The target was a DUF4377 domain-containing protein from Flavobacteriaceae.

Target sequence: MKLHFILSIFALVFSCNDNSDIPAEEIELRVNSYTVECYGEMEGKCLLVQEGDKIGTEDWEFFYYEDSIEGFDYEPGYMYDLIVRKITVKDPPQDGSSFRYELIRVTSKESV

Starting nanobody, numbered sequentially along the chain: EVQLVESGGGLVQAGGSLRLSCVASGITVENRIFAWYRQPPGNERDWVATIKKERIYYADSVKGRFTVSRDNAKNTLYLQMNSLEPEDTATYYCWDINRNIWGQGTLVTVSS

Computed backbone of the complex, before any changes:
Amino acid sequence: MKLHFILSIFALVFSCNDNSDIPAEEIELRVNSYTVECYGEMEGKCLLVQEGDKIGTEDWEFFYYEDSIEGFDYEPGYMYDLIVRKITVKDPPQDGSSFRYELIRVTSKESV
Amino acid sequence: EVQLVESGGGLVQAGGSLRLSCVASGITVENRIFAWYRQPPGNERDWVATIKKERIYYADSVKGRFTVSRDNAKNTLYLQMNSLEPEDTATYYCWDINRNIWGQGTLVTVSS
């Protein structure tokens, strides 16, 4: 249930939900217990991540392993649930993400 | 039970071509994340390619020579390998990333 997303749902026309500013929001992420190669480099590994309503589905997004979630110490072999701050990057670097993520806390770390 | 079965491996001369198949049962291949890996004799597994929905990522060593495709009607993933080199000799595996399931592998031997 995405209660905080009331800002944009139910056909209420809210200009205040516009992300043109650099707002931060707290969201849930799920991080898979294994990584995948996502580029043609020896060290090009990605985390598999589910955000919000994707959690519990079979859809996974690729997050670049080394820079994906600030403050998060990923350990292969564990499925993680996290609370993170999602921050919109106003002028992202070329090839950079429009978002960056900061760990607030780990809510689950289950051995797989 | 979910299974992946690779086939199409064999002996081929350098410069030749092979097409590998990965037939899935118990799941559909549509909209799932799959990868091809290979294990050269006496070495660790190397990433070859990943397919996520309509995006395909290739290792630099195979770009332009190998092509991944998905046939939803046959529930099959393909790896078309062209311009084969002796360094491509390996057992090739497909991997269902969503369920962390590997196939049994198919051996490709490229002779000079």

All structures and binding effects described here were computed, and none was measured.

The I97L mutant ranked worse than the starting design. In the nanobody's CDR3, Ile97 had made a backbone hydrogen bond to the target's Tyr34 and packed against its Tyr34, Val36 and Leu48. With leucine, no reliable complex could be modelled. Leucine branches one carbon farther from the backbone, a shape that may have fitted this hydrophobic patch poorly.

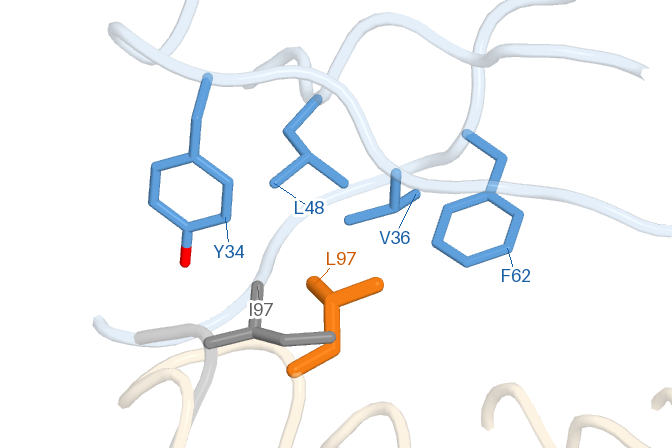
I97L beside target Tyr34, Val36, Leu48 and Phe62, with the old side chain gray, the new one orange and target residues blue. The close-ups each come from a single predicted structure, whose polar contacts are dashed; the discussion ignores those that don't recur across predictions.

Y58R + N100D reduced predicted binding. The nanobody's Tyr58, in CDR2, had only grazed target Tyr39 and Gly40, while its Asn100, in CDR3, had rested against target Tyr34. The mutant's placement was uncertain, and either new charge could have been responsible.

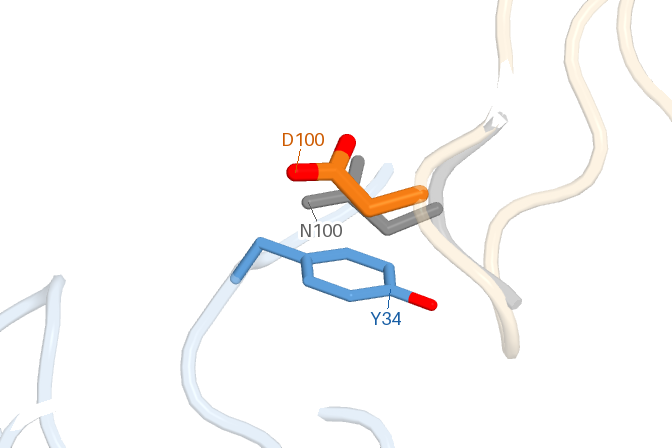
N100D, overlaid on the earlier design's pose, beside target Tyr34.

With I97V, predicted binding was greatly improved. Valine kept the backbone hydrogen bond to target Tyr34 and the packing on Val36 and Leu48, but no longer packed against Tyr34. The contacts alone did not explain so large a gain, though a shorter, still β-branched side chain may have let CDR3 settle more easily. This mutant became the parent sequence.

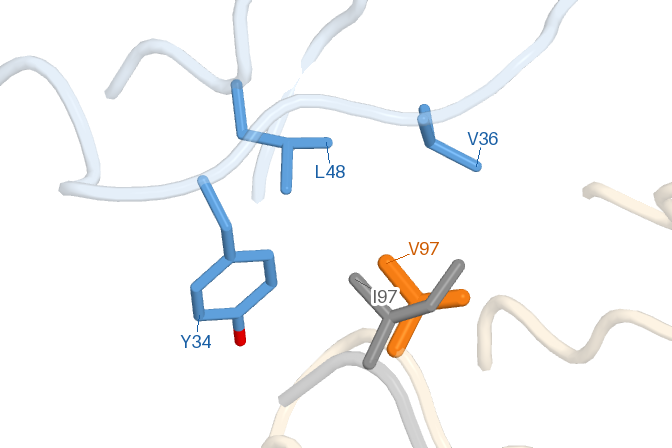
I97V with target Tyr34, Val36 and Leu48.

N100T ranked far worse than the parent sequence. The nanobody's Asn100 had both packed on target Tyr34 and formed a backbone hydrogen bond with it, whereas the mutant had no dependable binding mode. Threonine is also small and polar, so the result suggested that asparagine's particular shape or backbone preferences mattered.

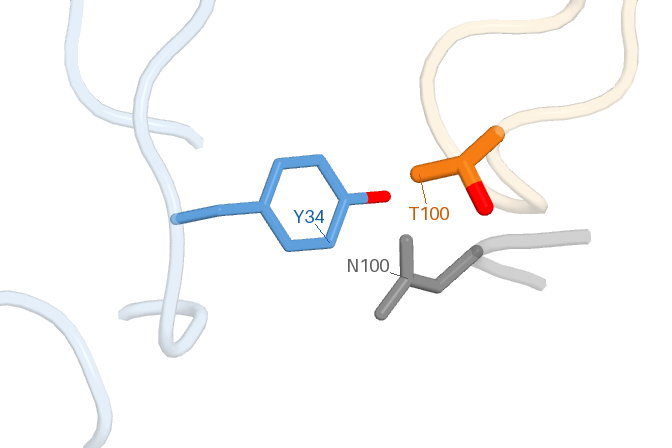
N100T next to target Tyr34.

R99F was predicted to impair binding. Arg99 in CDR3 had lain against the target's Glu58 and formed a salt bridge with it. Phenylalanine preserved the packing but had no charge to offer the carboxylate, which probably accounted for the loss.

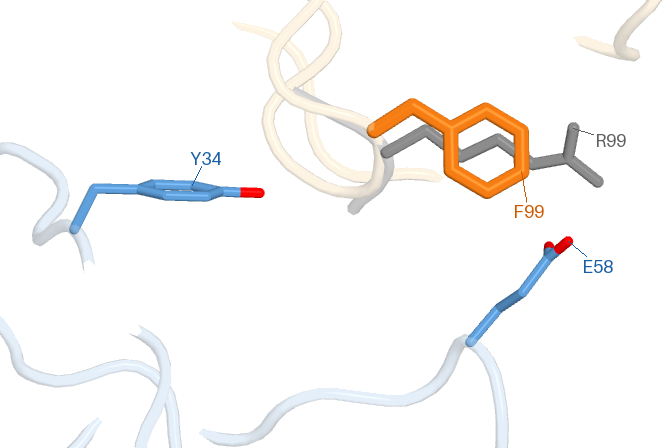
R99F with target Tyr34 and Glu58.

Predicted binding was reduced by Y57T + A59S, both in CDR2. The nanobody's Tyr57 had covered target Cys38, Tyr39 and Phe62. Threonine retained only Cys38, adding a hydrogen bond to its backbone, and the nanobody's Arg55 gained one to target Tyr64. Ser59, like the alanine before it, just brushed target Gly40. The new bonds may not have repaid the lost packing, although the two edits were not separated.

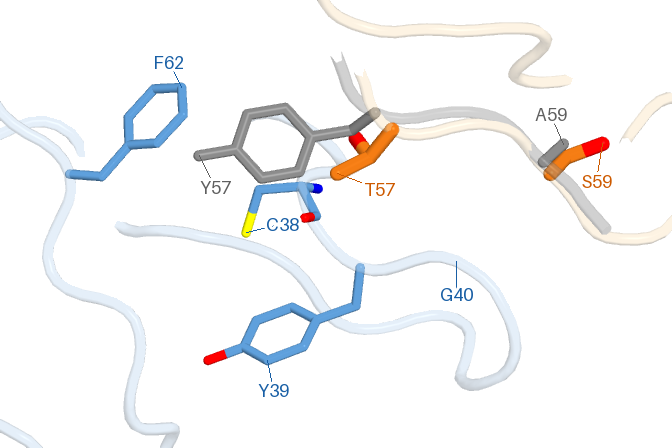
Y57T + A59S near target Cys38, Tyr39, Gly40 and Phe62.

A59S + N98W ranked far worse. Asn98 in CDR3 had hydrogen-bonded to the backbone of target Glu58, and the mutant could not be placed with confidence. Because A59S had been compatible with a defined complex in the previous mutant, the bulky tryptophan was the likelier cause, perhaps through crowding of the target's loop.

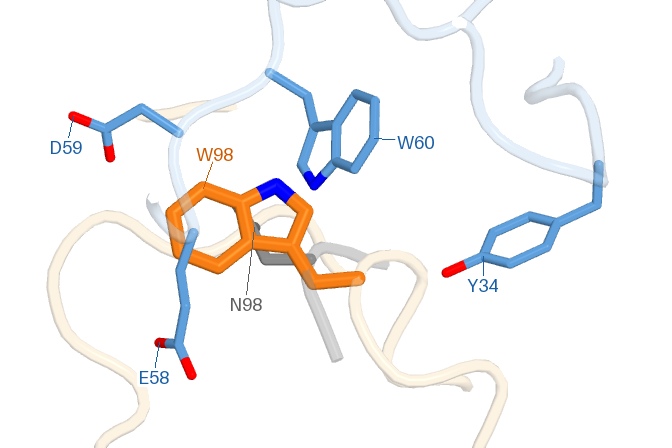
N98W among target Tyr34, Glu58, Asp59 and Trp60.

N98S left predicted binding essentially unchanged. Serine gave up the hydrogen bond to the target's Glu58 backbone and made only glancing contact with its Tyr34, Glu58 and Trp60, while the nanobody's Arg32 gained packing on Glu58. That bond therefore seemed dispensable when the replacement was small. The parent sequence kept Asn98.

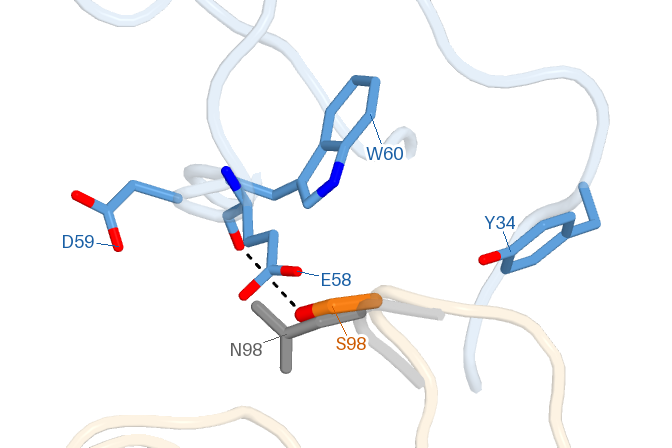
N98S among target Tyr34, Glu58, Asp59 and Trp60.

For T50K + Y58D, predicted binding was sharply reduced. Thr50 in CDR2 had hydrogen-bonded to the backbone of target Glu37 and packed on target Phe62, whereas the nanobody's Tyr58 had scarcely reached target Gly40. No convincing complex emerged. A long, charged lysine may have been hard to accommodate against the target's strand, but Y58D could also have contributed.

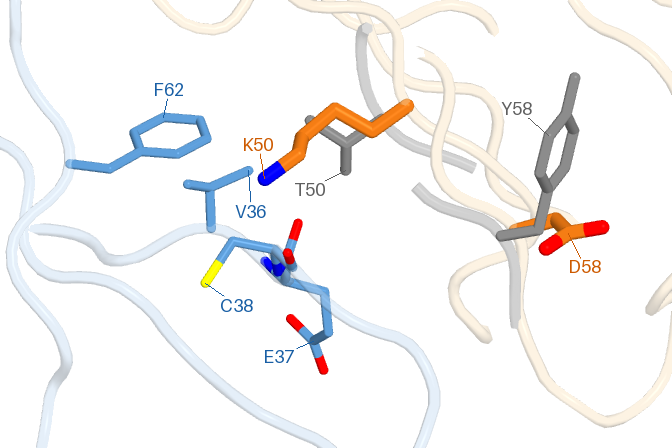
T50K + Y58D, overlaid on the earlier design's pose, with target Val36, Glu37, Cys38 and Phe62.

I33M, in CDR1, ranked worse. Isoleucine had packed on target Phe62. Methionine kept that contact and extended to target Leu48, and the nanobody's Asn98 gained a backbone hydrogen bond to target Tyr34. These additions did not explain the decline, though holding a more flexible side chain in place may have carried a cost.

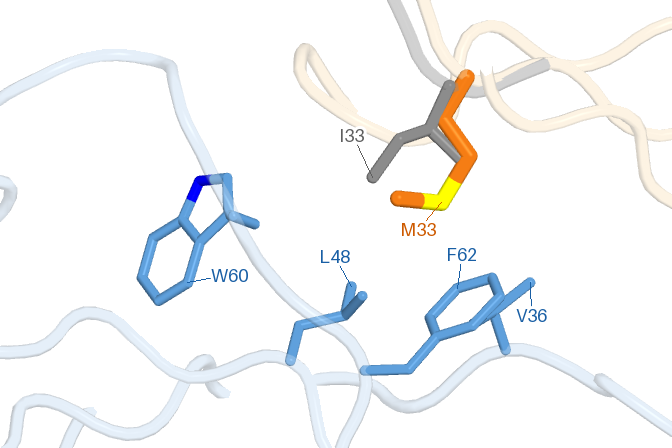
I33M with target Val36, Leu48, Trp60 and Phe62.

R99Y was predicted to impair binding severely. Tyrosine packed on target Glu58 and hydrogen-bonded to it, and the nanobody's Thr50 picked up contact with target Val36, but the salt bridge was gone. Together with R99F, this suggested that the position needed a positive charge. Why tyrosine lost more than phenylalanine was not apparent from the contacts.

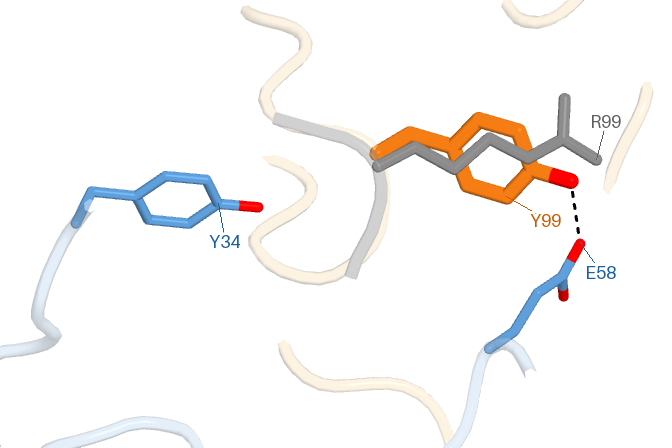
R99Y with target Tyr34 and Glu58.

With T50D, predicted binding was greatly reduced. The model gave no trustworthy arrangement in place of the one in which threonine had engaged the target's Glu37 backbone and Phe62. A carboxylate is costly to bury and cannot donate a hydrogen bond as a hydroxyl can. As with lysine, charge appeared unwelcome here.

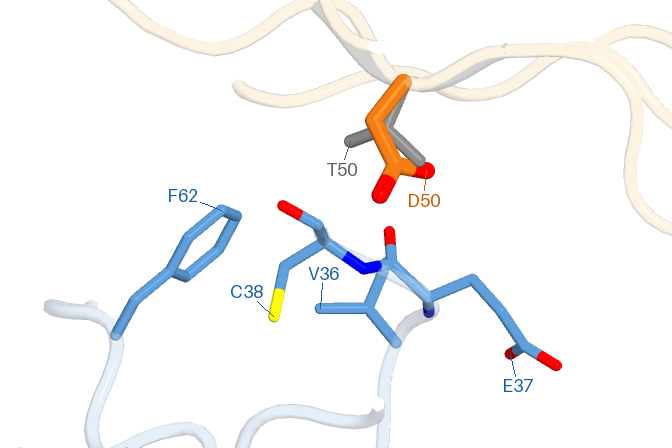
T50D, overlaid on the earlier design's pose, with target Val36, Glu37, Cys38 and Phe62.

N100M ranked far worse. The packing and backbone hydrogen bond between the nanobody's Asn100 and target Tyr34 gave way to an unresolved binding mode. Acidic, small polar and hydrophobic replacements had now all fared poorly, the first alongside another edit, pointing to a specific need for asparagine.

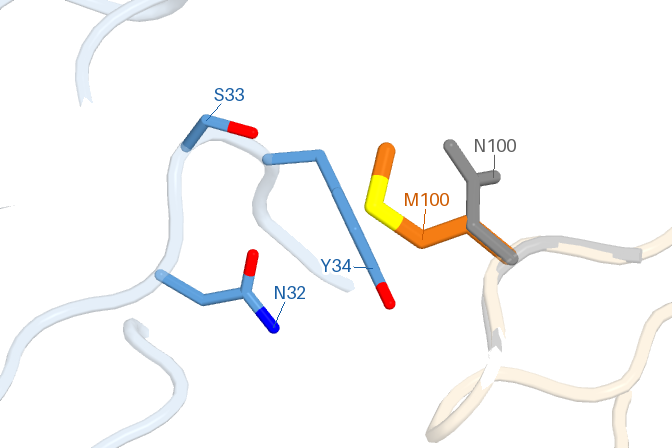
N100M, overlaid on the earlier design's pose, with target Asn32, Ser33 and Tyr34.

R32N + W95F caused a large drop in predicted binding. Arg32 in CDR1 had formed a salt bridge with target Glu58, and Trp95 in CDR3 had packed on target Tyr34 and Val36. The mutant lacked a reliable pose. Losing the charge or shrinking the aromatic ring could each have been enough.

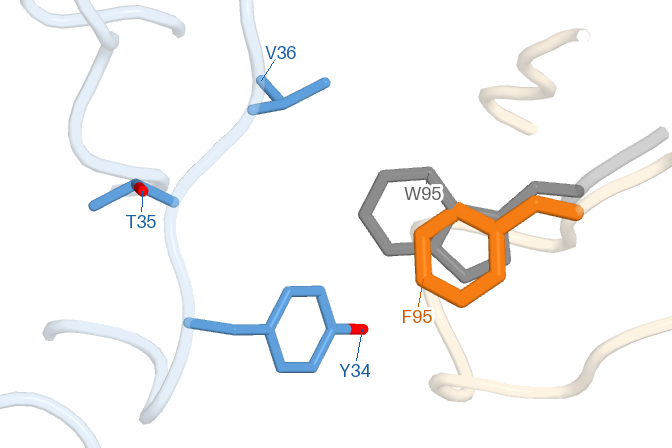
W95F with target Tyr34, Thr35 and Val36.

Predicted binding was much reduced for I56T + V97I, which could not be docked convincingly. Ile56 in CDR2 had made no consistent contact with the target, while the nanobody's Val97 had engaged target Tyr34, Val36 and Leu48. Undoing the favorable I97V edit probably explained much of the loss, although an indirect effect of I56T remained possible.

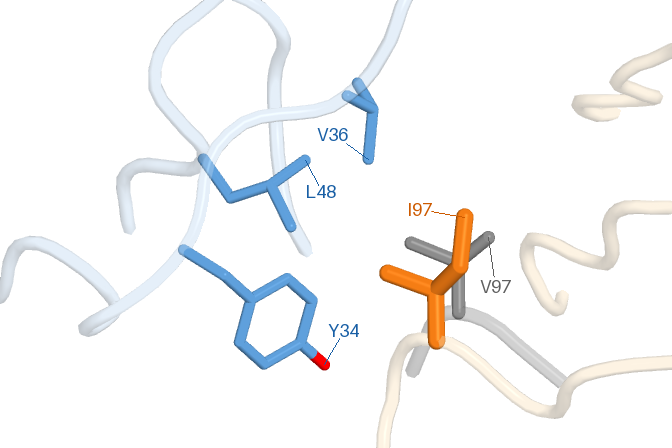
V97I with target Tyr34, Val36 and Leu48.

K52L + Y57D, both in CDR2, was predicted to improve binding. Leucine gave up lysine's salt bridge with target Glu61 but stayed against target Phe62. Aspartate lost tyrosine's contact with Phe62, kept those with target Cys38 and Tyr39, and added hydrogen bonds to the Tyr39 backbone and target Tyr64. The nanobody's Trp47, Thr50 and Asn98 also gained packing on target Cys38, Val36 and Trp60, respectively. A nonpolar neighbor for Phe62 and a compact hydrogen-bond acceptor beside Tyr39 may both have helped, but neither was tested alone. Both edits entered the parent sequence.

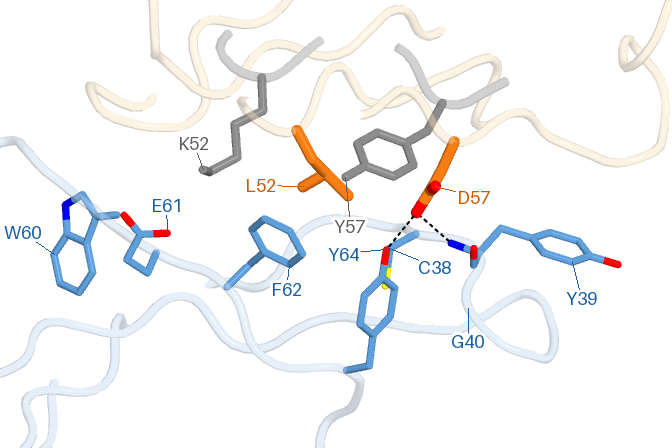
K52L + Y57D with target Cys38, Tyr39, Gly40, Trp60, Glu61, Phe62 and Tyr64.

L52D + D57Y ranked far worse than the new parent sequence. The nanobody's Asp52 still touched target Phe62, but put a negative charge where lysine had once paired with target Glu61, which was probably unfavorable. The restored Tyr57 packed on target Tyr39 and Phe62 and hydrogen-bonded to Tyr64, yet lost Cys38 and the bond to the Tyr39 backbone. In the nanobody's framework, Trp47 lost contact with target Glu43, and Asp60 lost its hydrogen bond and packing with target Tyr39.

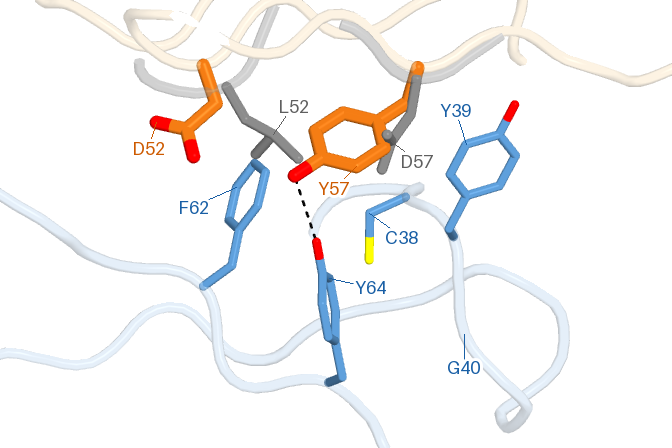
L52D + D57Y with target Cys38, Tyr39, Gly40, Phe62 and Tyr64.

Predicted binding was improved by T50S + R55K, again in CDR2. Serine kept the hydrogen bond to the target's Glu37 backbone but no longer packed on target Val36, which the nanobody's Leu52 now reached instead. Lys55 only skimmed target Tyr64, to which arginine had hydrogen-bonded. Removing threonine's methyl group may have made room for leucine, though the credit could not be divided between the edits. This mutant became the parent sequence.

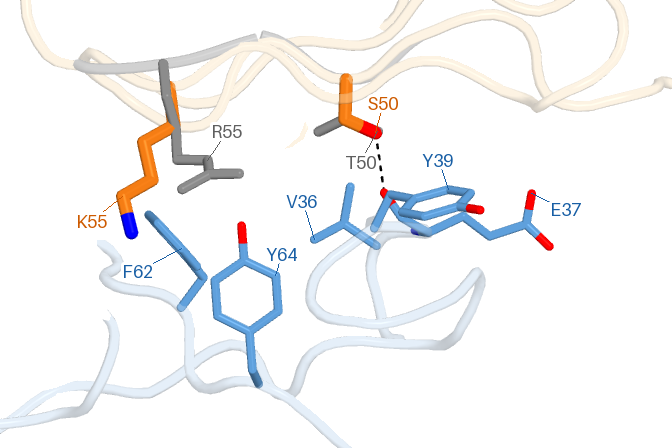
T50S + R55K with target Val36, Glu37, Tyr39, Phe62 and Tyr64.

S50T + V97I was predicted to impair binding markedly. The nanobody's Thr50 kept the bond to the target's Glu37 backbone and added packing on Val36 and Phe62, while its Ile97 made the same contacts as valine. However, its Leu52 lost target Val36, and its Lys53 lost a hydrogen bond to the backbone of target Trp60. Each edit restored one methyl group, and the extra bulk may have held neighboring residues away from the target.

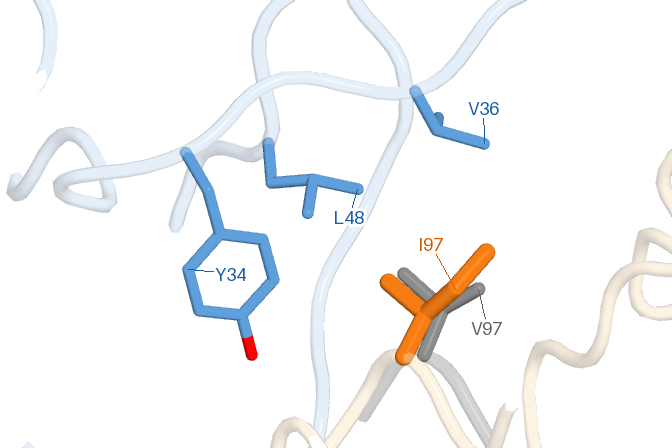
V97I with target Tyr34, Val36 and Leu48.

The best design overall carried T50S + K52L + R55K + Y57D + I97V. It ranked far better than the starting nanobody, and its interface was predicted with confidence.

Final sequence: EVQLVESGGGLVQAGGSLRLSCVASGITVENRIFAWYRQPPGNERDWVASILKEKIDYADSVKGRFTVSRDNAKNTLYLQMNSLEPEDTATYYCWDVNRNIWGQGTLVTVSS

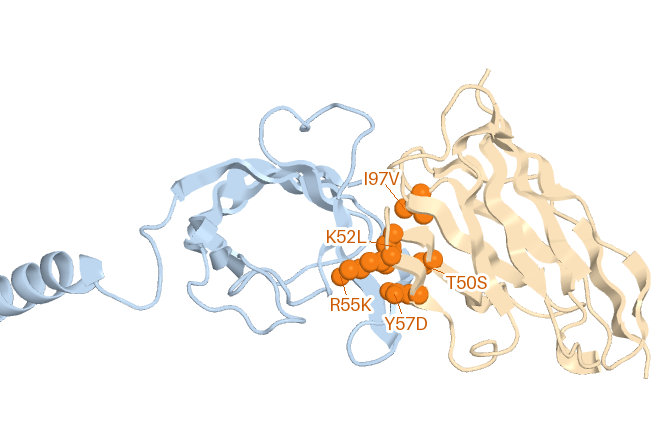
The whole final complex, with the target pale blue, the nanobody pale orange and side chains that differ from the start as orange spheres.

Against this target, the predictions favored compact nonpolar side chains over the patch formed by its Val36, Leu48 and Phe62: the nanobody's Val97, Ile33 and, as part of a paired change, Leu52. The nanobody's Trp95 and Asn100 lay against target Tyr34, and no replacement tried for Asn100 was tolerated. Along the target's Glu37 to Tyr39 strand, the preferred designs used small polar residues, Ser50 and Asp57, to hydrogen-bond to the backbone, supported by framework Trp47, Asp60 and Lys63.

Positive charge suited the target's acidic loop, with the nanobody's Arg32 and Arg99 pairing with Glu58 and its Lys53 with Asp59 and Glu61. Nanobody position 98 accepted either asparagine or serine. The predictions argued against aromatics at nanobody position 99, charge at 50, anything larger than valine at 97 and, less certainly, bulk at 98 or an acid at 52. Close fit appeared to count for more than additional contacts.